Target, a DUF2750 domain-containing protein from Bacillota (possibly a single domain of it): MNQQEFDSVLKQPSAIRYEYFIKKVADYEEVWGLFDAGWATADDGQGNLCIPFFPREEFAKHCAVAEWSRYKPKSIDLYSFIETWLAGMKKDNLKASIFPTNTNTAIVEIDILVTDLHTELEKYE

Starting antibody Fv, numbered sequentially along each chain: VH: QVQLVQSGAEVKKPGASVKVSCKASGYTSNLAIMVWVRQAPGQGLEWMGDLDLEDGELFYSENFKGRVTMTRDTSTSTVYMELSSLRSEDTAVYYCARGNIFSGAIAHWGQGTLVTVSS VL: DIQMTQSPSSLSASVGDRVTITCQASQDALNHLSWYQQKPGKAPKLLIYYINRLQDGVPSRFSGSGSGQDYTLTISSLQPEDFATYYCLQAANNQLTFGQGTKLEIK

A model of the two together, with the target as the first chain:
Amino acid sequence: MNQQEFDSVLKQPSAIRYEYFIKKVADYEEVWGLFDAGWATADDGQGNLCIPFFPREEFAKHCAVAEWSRYKPKSIDLYSFIETWLAGMKKDNLKASIFPTNTNTAIVEIDILVTDLHTELEKYE
Amino acid sequence: QVQLVQSGAEVKKPGASVKVSCKASGYTSNLAIMVWVRQAPGQGLEWMGDLDLEDGELFYSENFKGRVTMTRDTSTSTVYMELSSLRSEDTAVYYCARGNIFSGAIAHWGQGTLVTVSS
Amino acid sequence: DIQMTQSPSSLSASVGDRVTITCQASQDALNHLSWYQQKPGKAPKLLIYYINRLQDGVPSRFSGSGSGQDYTLTISSLQPEDFATYYCLQAANNQLTFGQGTKLEIK
């Protein structure tokens, strides 16, 4: 991905970055998180715990700063993400933080994320 | 319910190696880590390493680097921990355990395997 | 590497007492903090995960709190079966660390 696309996407509102995430992970069939023998987790200030996910490695690396500087990008197969990861997160009462930047993120209910991913994947049939 | 059954107690001489097995049953997902923890007599818990069941990634404690090897046999749902160049201070109970990939919390523990190292 | 300093090393208390045990991390555990109970001759038992979430089947007299580098396990009304050694664990990085343990003696 070139620097122009990278910079342009990062400037978008969280709702637009969410749509970008859905399209890119469906296209590339992989999801990126931040990992160091465990997956990064954030508190949203409302008592909810969430795990950040990114559409591309470069975006995950961009967020590996400050308290997250120990983390490295790690990919997750999209079908494992949908079939096992999201089910496990729902069981553990975790939310998804989709495509966070240093300023904001989309905090998404698991069932909504599953639906949106399945809907996008139907386009590749 | 997850069940972890470890191989039986072993007595070894200094300089030998030991390989402890841990057979898992009763779970439906590889979305977990397998953890090895030891406890010397009268001492606290000491983490030895993790094996990610989804992708096979390994992490070893710096305190054991070079002496610990963890492997798995997916066909038998068994994980192994091998400790080489045994010393008397390696006398301990060795636990396998299953940790949550999200929290890192370790909810399921094997019964422990006593390894005694004596001359 | 994140060091976990647990205190006190041992503690005596009576049935019905409120007991607190603390862990101090050398770096933020980033929510990856759990507490374990171990009785002699037994494997450890998970009590608390994600700092303050109670594991299924654990009595509600156990609770966890803290953030950043400072964490506390509380037993609100000590029972005879709570005689055990307690450990914290940080899992925030690729070098997991237990606290050294707190032995809780009844009476």
């Amino acid at each position: 991905m070139n620097q122009q696309e990278f910079d342009s996407v990062l400037k978008q509102p969280s709702a637009i970055r969410y749509e970008y995430f859905i399209k890119k992970v469906a296209d590339y069939e992989e999801v990126w998180g931040l990992f160091d023998a465990g997956w990064a987790t954030a508190d949203d200030g409302q008592g909810n715990l969430c795990i950040p996910f990114f559409p591309r490695e470069e975006f995950a690396k961009h967020c590996a700063v400050a308290e997250w500087s120990r983390y490295k990008p790690k990919s997750i197969d999209l079908y494992s993400f949908i079939e096992t990861w999201l089910a496990g997160m729902k069981k553990d009462n975790l939310k998804a933080s989709i495509f966070p930047t240093n300023t904001n993120t989309a905090i998404v209910e698991i069932d909504i994320l599953v639906t949106d991913l399945h809907t996008e994947l139907e386009k590749y049939e | 319910q997850v069940q972890l059954v470890q191989s039986g107690a072993e007595v070894k001489k200094p300089g030998a190696s030991v390989k402890v097995s841990c057979k898992a049953s009763g779970y439906t997902s590889n979305l977990a880590i397998m953890v090895w923890v030891r406890q010397a007599p009268g001492q606290g818990l000491e983490w030895m390493g993790d094996l990610d069941l989804e992708d096979g990634e390994l992490f070893y404690s710096e305190n054991f680097k070079g002496r610990v090897t963890m492997t798995r046999d997916t066909s038998t749902s068994t994980v192994y921990m091998e400790l080489s160049s045994l010393r008397s201070e390696d006398t301990a109970v060795y636990y396998c355990a299953r940790g949550n990939i999200f929290s890192g919390a370790i909810a399921h523990w094997g019964q422990g395997t006593l390894v005694t190292v004596s001359s | 590497d994140i060091q976990m300093t647990q205190s006190p090393s041992s503690l005596s208390a009576s049935v019905g007492d409120r007991v607190t045990i603390t862990c101090q991390a050398s770096q933020d555990a980033l929510n990856h903090l759990s507490w374990y109970q171990q009785k002699p001759g037994k494997a450890p038992k998970l009590l608390i995960y994600y700092i303050n979430r109670l594991q299924d089947g654990v009595p509600s007299r156990f609770s966890g709190s803290g953030s950043g580098q400072d964490y506390t396990l509380t037993i609100s009304s000590l029972q005879p079966e709570d005689f055990a050694t307690y450990y914290c664990l940080q899992a925030a990085n690729n070098q997991l660390t237990f606290g050294q343990g707190t032995k809780l003696e009844i009476k």

All structures and binding effects here come from computation, not measurement.

## Heavy I33P

Heavy I33, in CDR-H1, makes no steady target contact. Could I33P give the binder a tighter hold?

Prediction: No, a far looser hold. Proline makes no steady contact either, and light N94 loses its packing against target D36. Proline's restricted backbone may distort the loop.

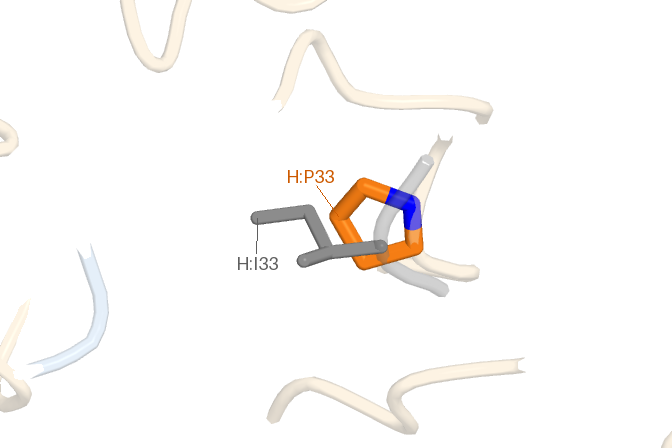
Heavy I33P, with the old side chain gray and the new one orange; target residues, blue elsewhere, are too distant to appear. In every panel, a dashed line is a polar contact in that particular model; the text counts only contacts that most of the models share.

## Heavy G104N

Heavy G104, in CDR-H3, has no lasting contact with the target. Does G104N improve complementarity at the interface?

Prediction: Yes, binding improves. Asparagine hydrogen-bonds to the backbone of target A37, probably anchoring a loop that glycine cannot reach. This variant becomes the running best.

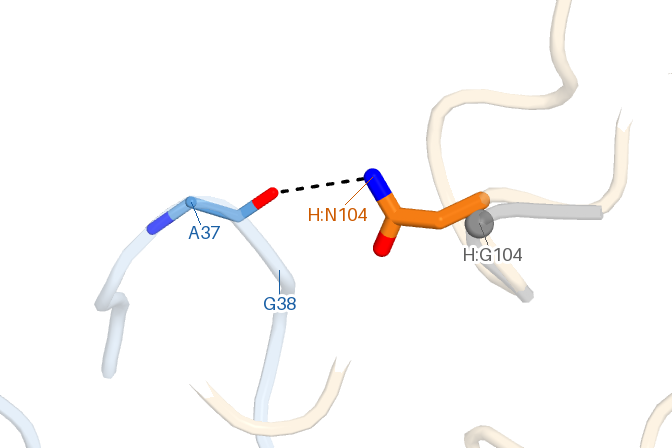
Heavy G104N beside target A37 and G38.

## Light N94F

Light N94, in CDR-L3, rests against target D36. Could N94F boost binding?

Prediction: No, it likely reduces binding sharply. The complex can no longer be modelled with confidence. A bulky, nonpolar ring may fit poorly beside this acidic loop residue.

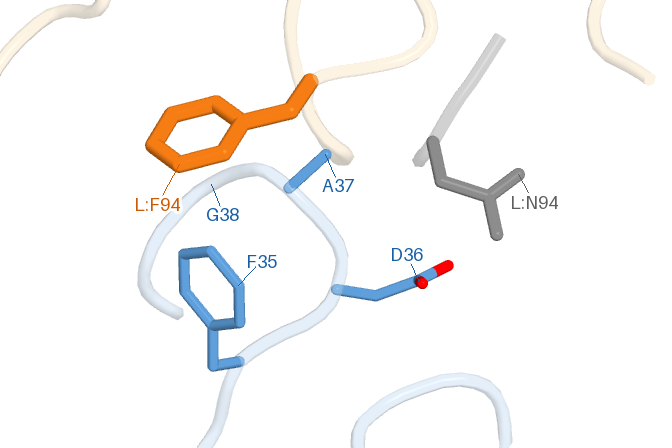
Light N94F, laid onto the earlier design's pose, near target F35, D36, A37 and G38.

## Heavy L31V

Heavy L31, in CDR-H1, packs against T84 and W85 on a target helix. Does L31V leave affinity intact?

Prediction: No, affinity drops. Valine touches both residues, but its shorter, branched side chain probably fits them less snugly.

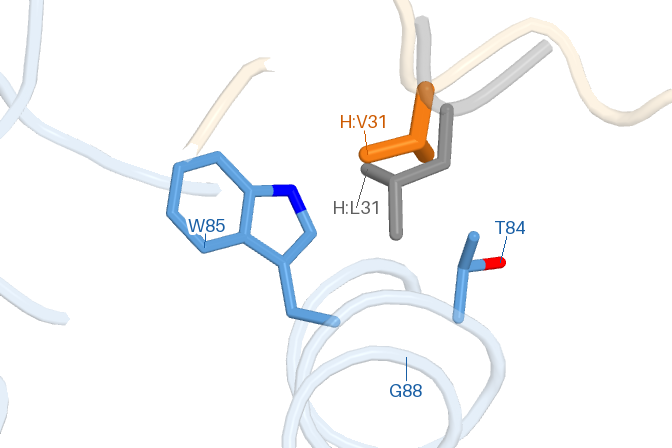
Heavy L31V with target T84, W85 and G88.

## Heavy L31G

Glycine removes the side chain that meets target T84 and W85. Does heavy L31G bind less or more tightly than the running best?

Prediction: Far less tightly. No reliable binding arrangement emerges. Lost hydrophobic packing and a floppier loop could both contribute.

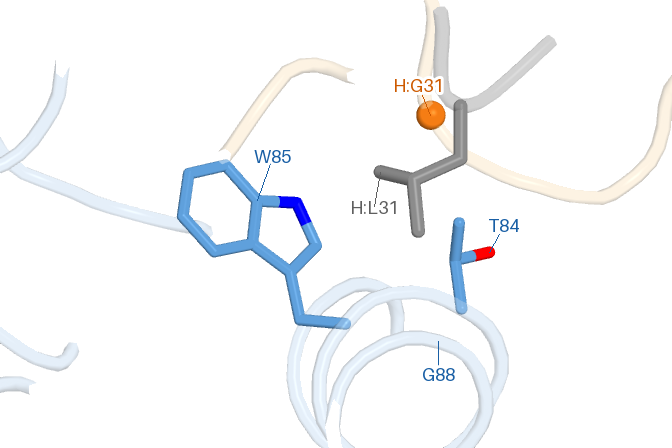
Heavy L31G with target T84, W85 and G88.

## Heavy N100I

Heavy N100, in CDR-H3, hydrogen-bonds to target D92. Could N100I tighten the binder's hold?

Prediction: No, the hold is much looser, and the binder's placement becomes uncertain. Isoleucine's side chain cannot donate a hydrogen bond, so it may leave the target carboxylate without a polar partner.

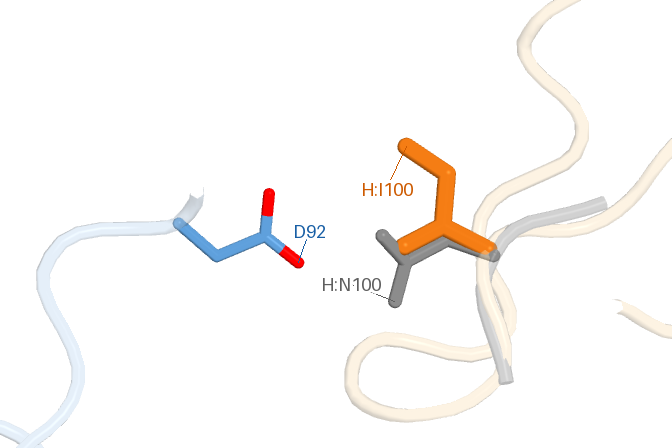
Heavy N100I next to target D92.

## Heavy E54D

Heavy E54, in CDR-H2, hydrogen-bonds to target S80 and W85. Does the shorter acid of E54D improve the fit?

Prediction: No, binding is about the same. Aspartate keeps no steady target contact, suggesting that these bonds add little net strength. The running best retains glutamate.

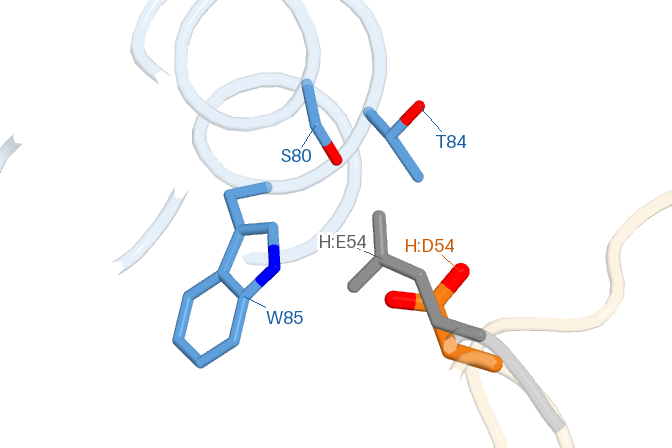
Heavy E54D near target S80, T84 and W85.

## Heavy D55N

Heavy D55, in CDR-H2, forms a salt bridge with K74 on a target strand. Could D55N strengthen binding?

Prediction: No, it likely weakens binding. Asparagine only grazes the lysine. Because it is similar in size to aspartate, the missing negative charge is the probable cause.

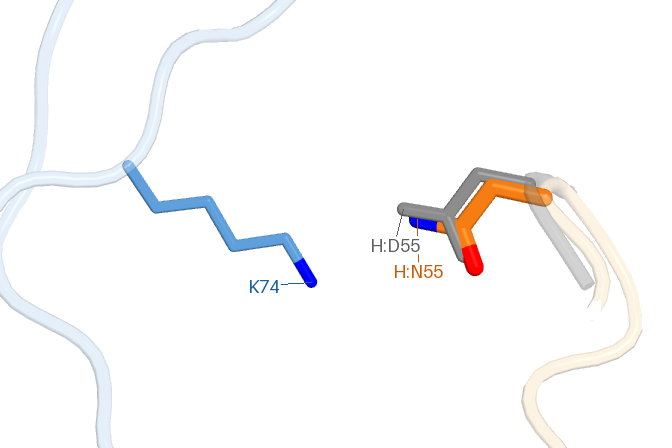
Heavy D55N beside target K74.

## Light N31Y

Light N31, in CDR-L1, hydrogen-bonds to target T41. Does N31Y preserve affinity at its present level?

Prediction: No, affinity actually rises substantially. Tyrosine lies against target T41, A42 and L49, and covering this partly hydrophobic patch probably outweighs the original hydrogen bond. The running best now carries heavy G104N and light N31Y.

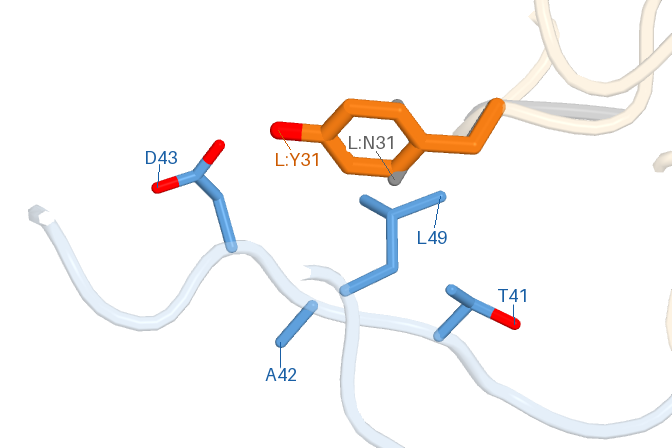
Light N31Y with target T41, A42, D43 and L49.

## Heavy I33P on the new background

Heavy I33 still has no steady target contact. With both changes in place, does I33P bind less or more tightly than the running best?

Prediction: Less tightly. Proline gains no steady contact, but its surroundings shift. Hydrogen bonds from heavy E54, heavy N100 and light Q27 to target S80, D92 and R70, respectively, disappear. New contacts, including a salt bridge from heavy D52 to target K74, apparently do not compensate. An indirect effect on loop shape would fit both proline results.

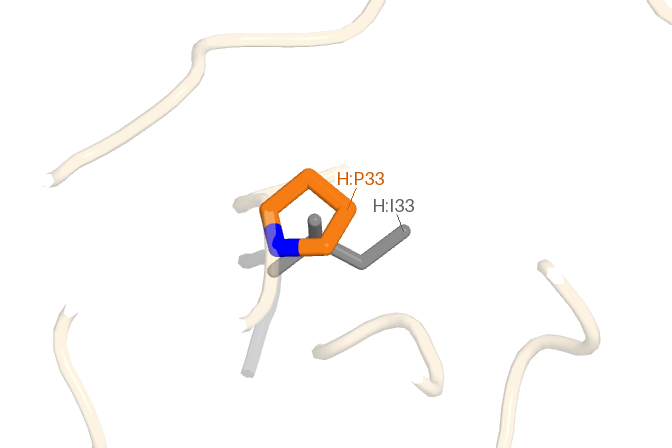
Heavy I33P, with no target residue near enough to be drawn.

## Heavy L31I

Heavy L31 continues to cover target T84 and W85. Could its isomer, in L31I, provide a firmer grip?

Prediction: No, a weaker grip. Isoleucine meets only W85. Heavy D52 and light N93 gain contacts, while heavy E54 and light D28 lose hydrogen bonds to target S80 and R70, respectively. As with valine, branching next to the backbone may spoil the fit.

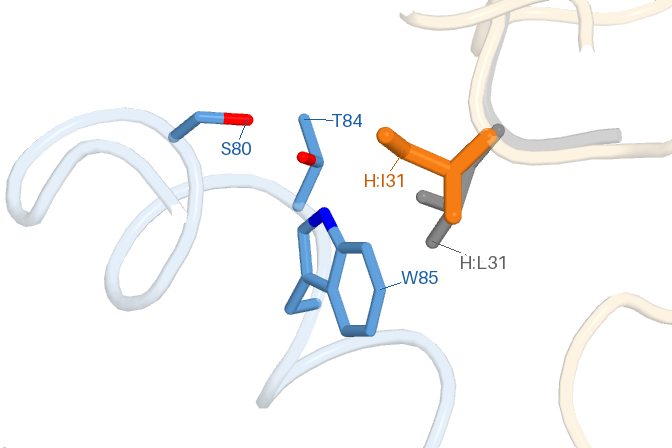
Heavy L31I near target S80, T84 and W85.

## Heavy N104P

Heavy N104 hydrogen-bonds to the backbone of target A37. Does N104P make the surfaces more complementary?

Prediction: No, binding worsens. Proline, like the original glycine, makes no steady target contact, which supports the idea that asparagine helps through its hydrogen bond.

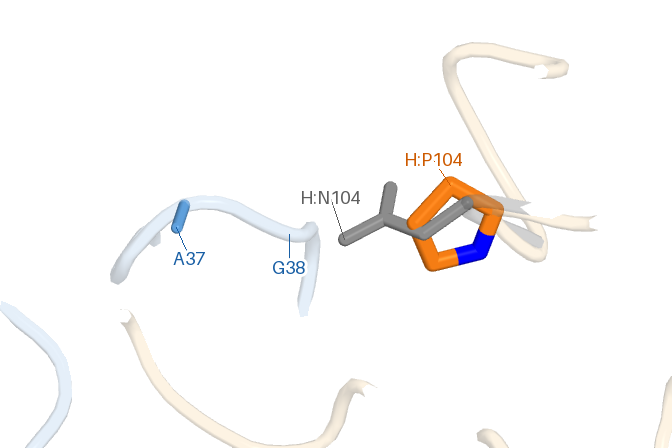
Heavy N104P beside target A37 and G38.

## Heavy L31F

Phenylalanine puts a ring where leucine meets target T84 and W85. Could heavy L31F boost binding?

Prediction: No, binding likely stays level. The ring packs against both residues. Like leucine, it is large, hydrophobic and unbranched at its first side-chain carbon, which may explain why it is tolerated. Leucine stays.

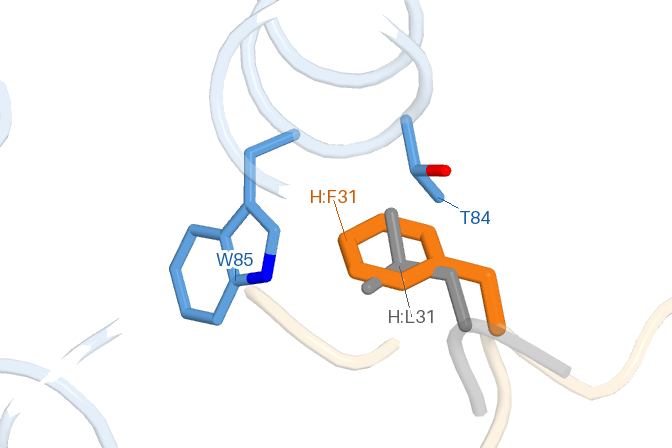
Heavy L31F with target T84 and W85.

## Heavy F59W

Heavy F59, in CDR-H2, sits against target F35 and A37. Does F59W leave affinity intact?

Prediction: Yes, affinity is essentially intact. Tryptophan keeps both partners, so the larger ring seems to fit. Light D28 loses its bond to target R70, and light N94 its contacts with target D36, without an evident net cost. The change is not carried forward.

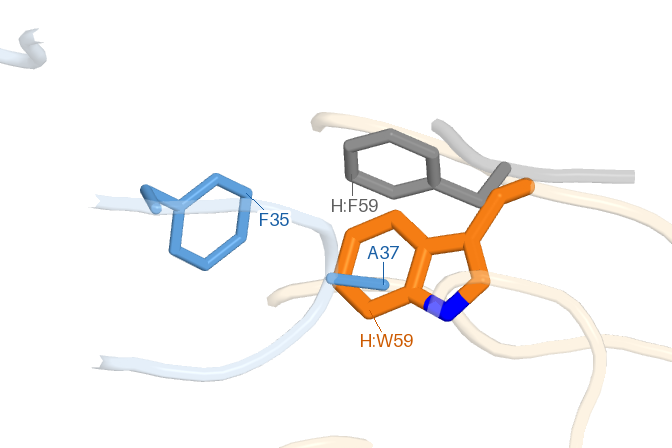
Heavy F59W against target F35 and A37.

## Light D28N

Light D28, in CDR-L1, makes a backbone hydrogen bond with target R70. Does D28N bind less or more tightly than the running best?

Prediction: About equally tightly. The backbone bond survives, and asparagine adds a hydrogen bond to target E67, perhaps gaining little over bonding to water. Aspartate is retained.

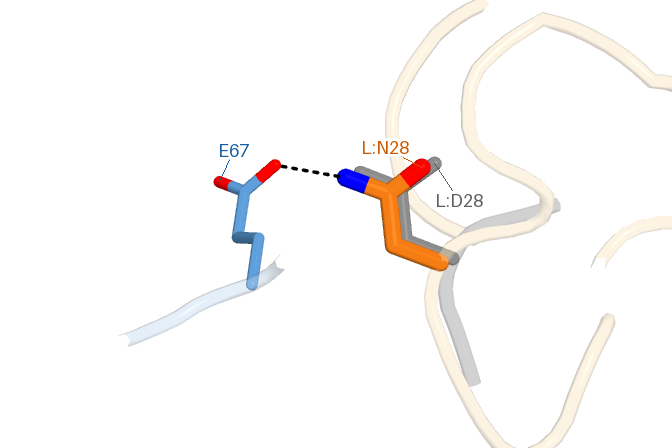
Light D28N near target E67.

## Light A91P

Light A91, in CDR-L3, makes no steady target contact. Could A91P give the binder a tighter hold?

Prediction: Yes, a tighter hold. Proline packs against target A37. Heavy E54 gains a hydrogen bond to target T84, and light N93 a backbone bond to target D36, while heavy F59 leaves A37 and light N94 loses its earlier contacts with D36. Proline may both fill space and stiffen a favorable loop shape. This variant becomes the running best.

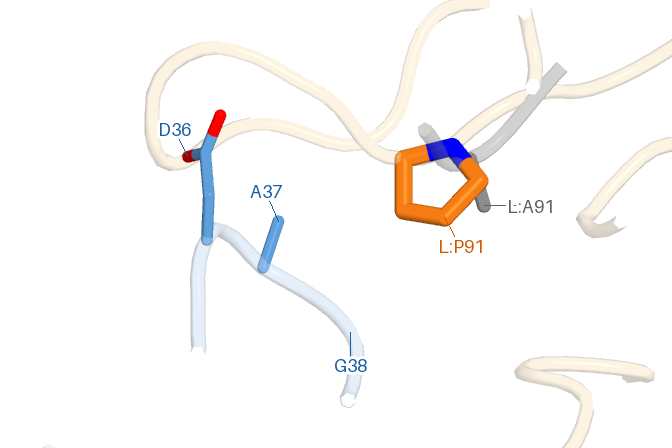
Light A91P with target D36, A37 and G38.

## The overall best design

The best design combines heavy G104N with light N31Y/A91P. It is predicted to bind far better than the starting antibody, with a confidently modelled interface.

Final sequence: VH: QVQLVQSGAEVKKPGASVKVSCKASGYTSNLAIMVWVRQAPGQGLEWMGDLDLEDGELFYSENFKGRVTMTRDTSTSTVYMELSSLRSEDTAVYYCARGNIFSNAIAHWGQGTLVTVSS VL: DIQMTQSPSSLSASVGDRVTITCQASQDALYHLSWYQQKPGKAPKLLIYYINRLQDGVPSRFSGSGSGQDYTLTISSLQPEDFATYYCLQPANNQLTFGQGTKLEIK

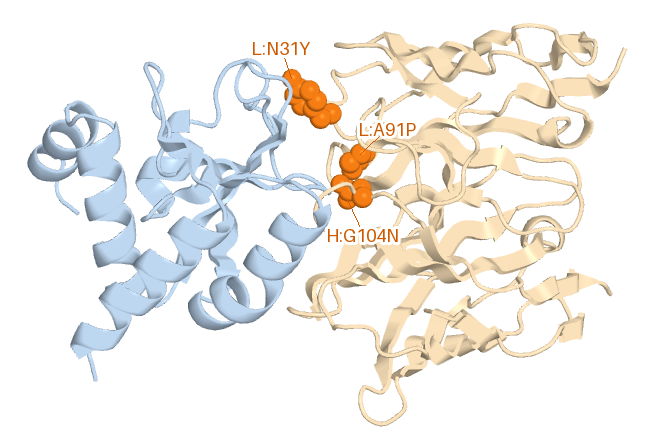
The final complex, target pale blue and binder pale orange, with side chains that differ from the start as orange spheres.

## What this target wants

The predictions favor hydrophobic cover for the target helix around T84 and W85, with leucine or phenylalanine at heavy 31. Heavy I101 also meets W85, and heavy F102 touches target I51, W85, G88, M89 and L94, although neither position is varied here. Tyrosine at light 31 suits the patch around target T41, A42 and L49, and either phenylalanine or tryptophan at heavy 59 suits target F35.

Among polar contacts, they favor a negative charge at heavy 55 facing target K74, which heavy E57 also engages, and asparagine at heavy 100 facing target D92. Target A37 is best served by asparagine at heavy 104 for its backbone and proline at light 91 for packing. The hydrogen bonds of heavy E54, and an extra one from light 28, appear to matter less.

The changes to avoid, on these predictions, are glycine, valine or isoleucine at heavy 31, proline at heavy 33 or 104, loss of the charge at heavy 55, and large nonpolar replacements for the asparagines at heavy 100 and light 94, which face target aspartates.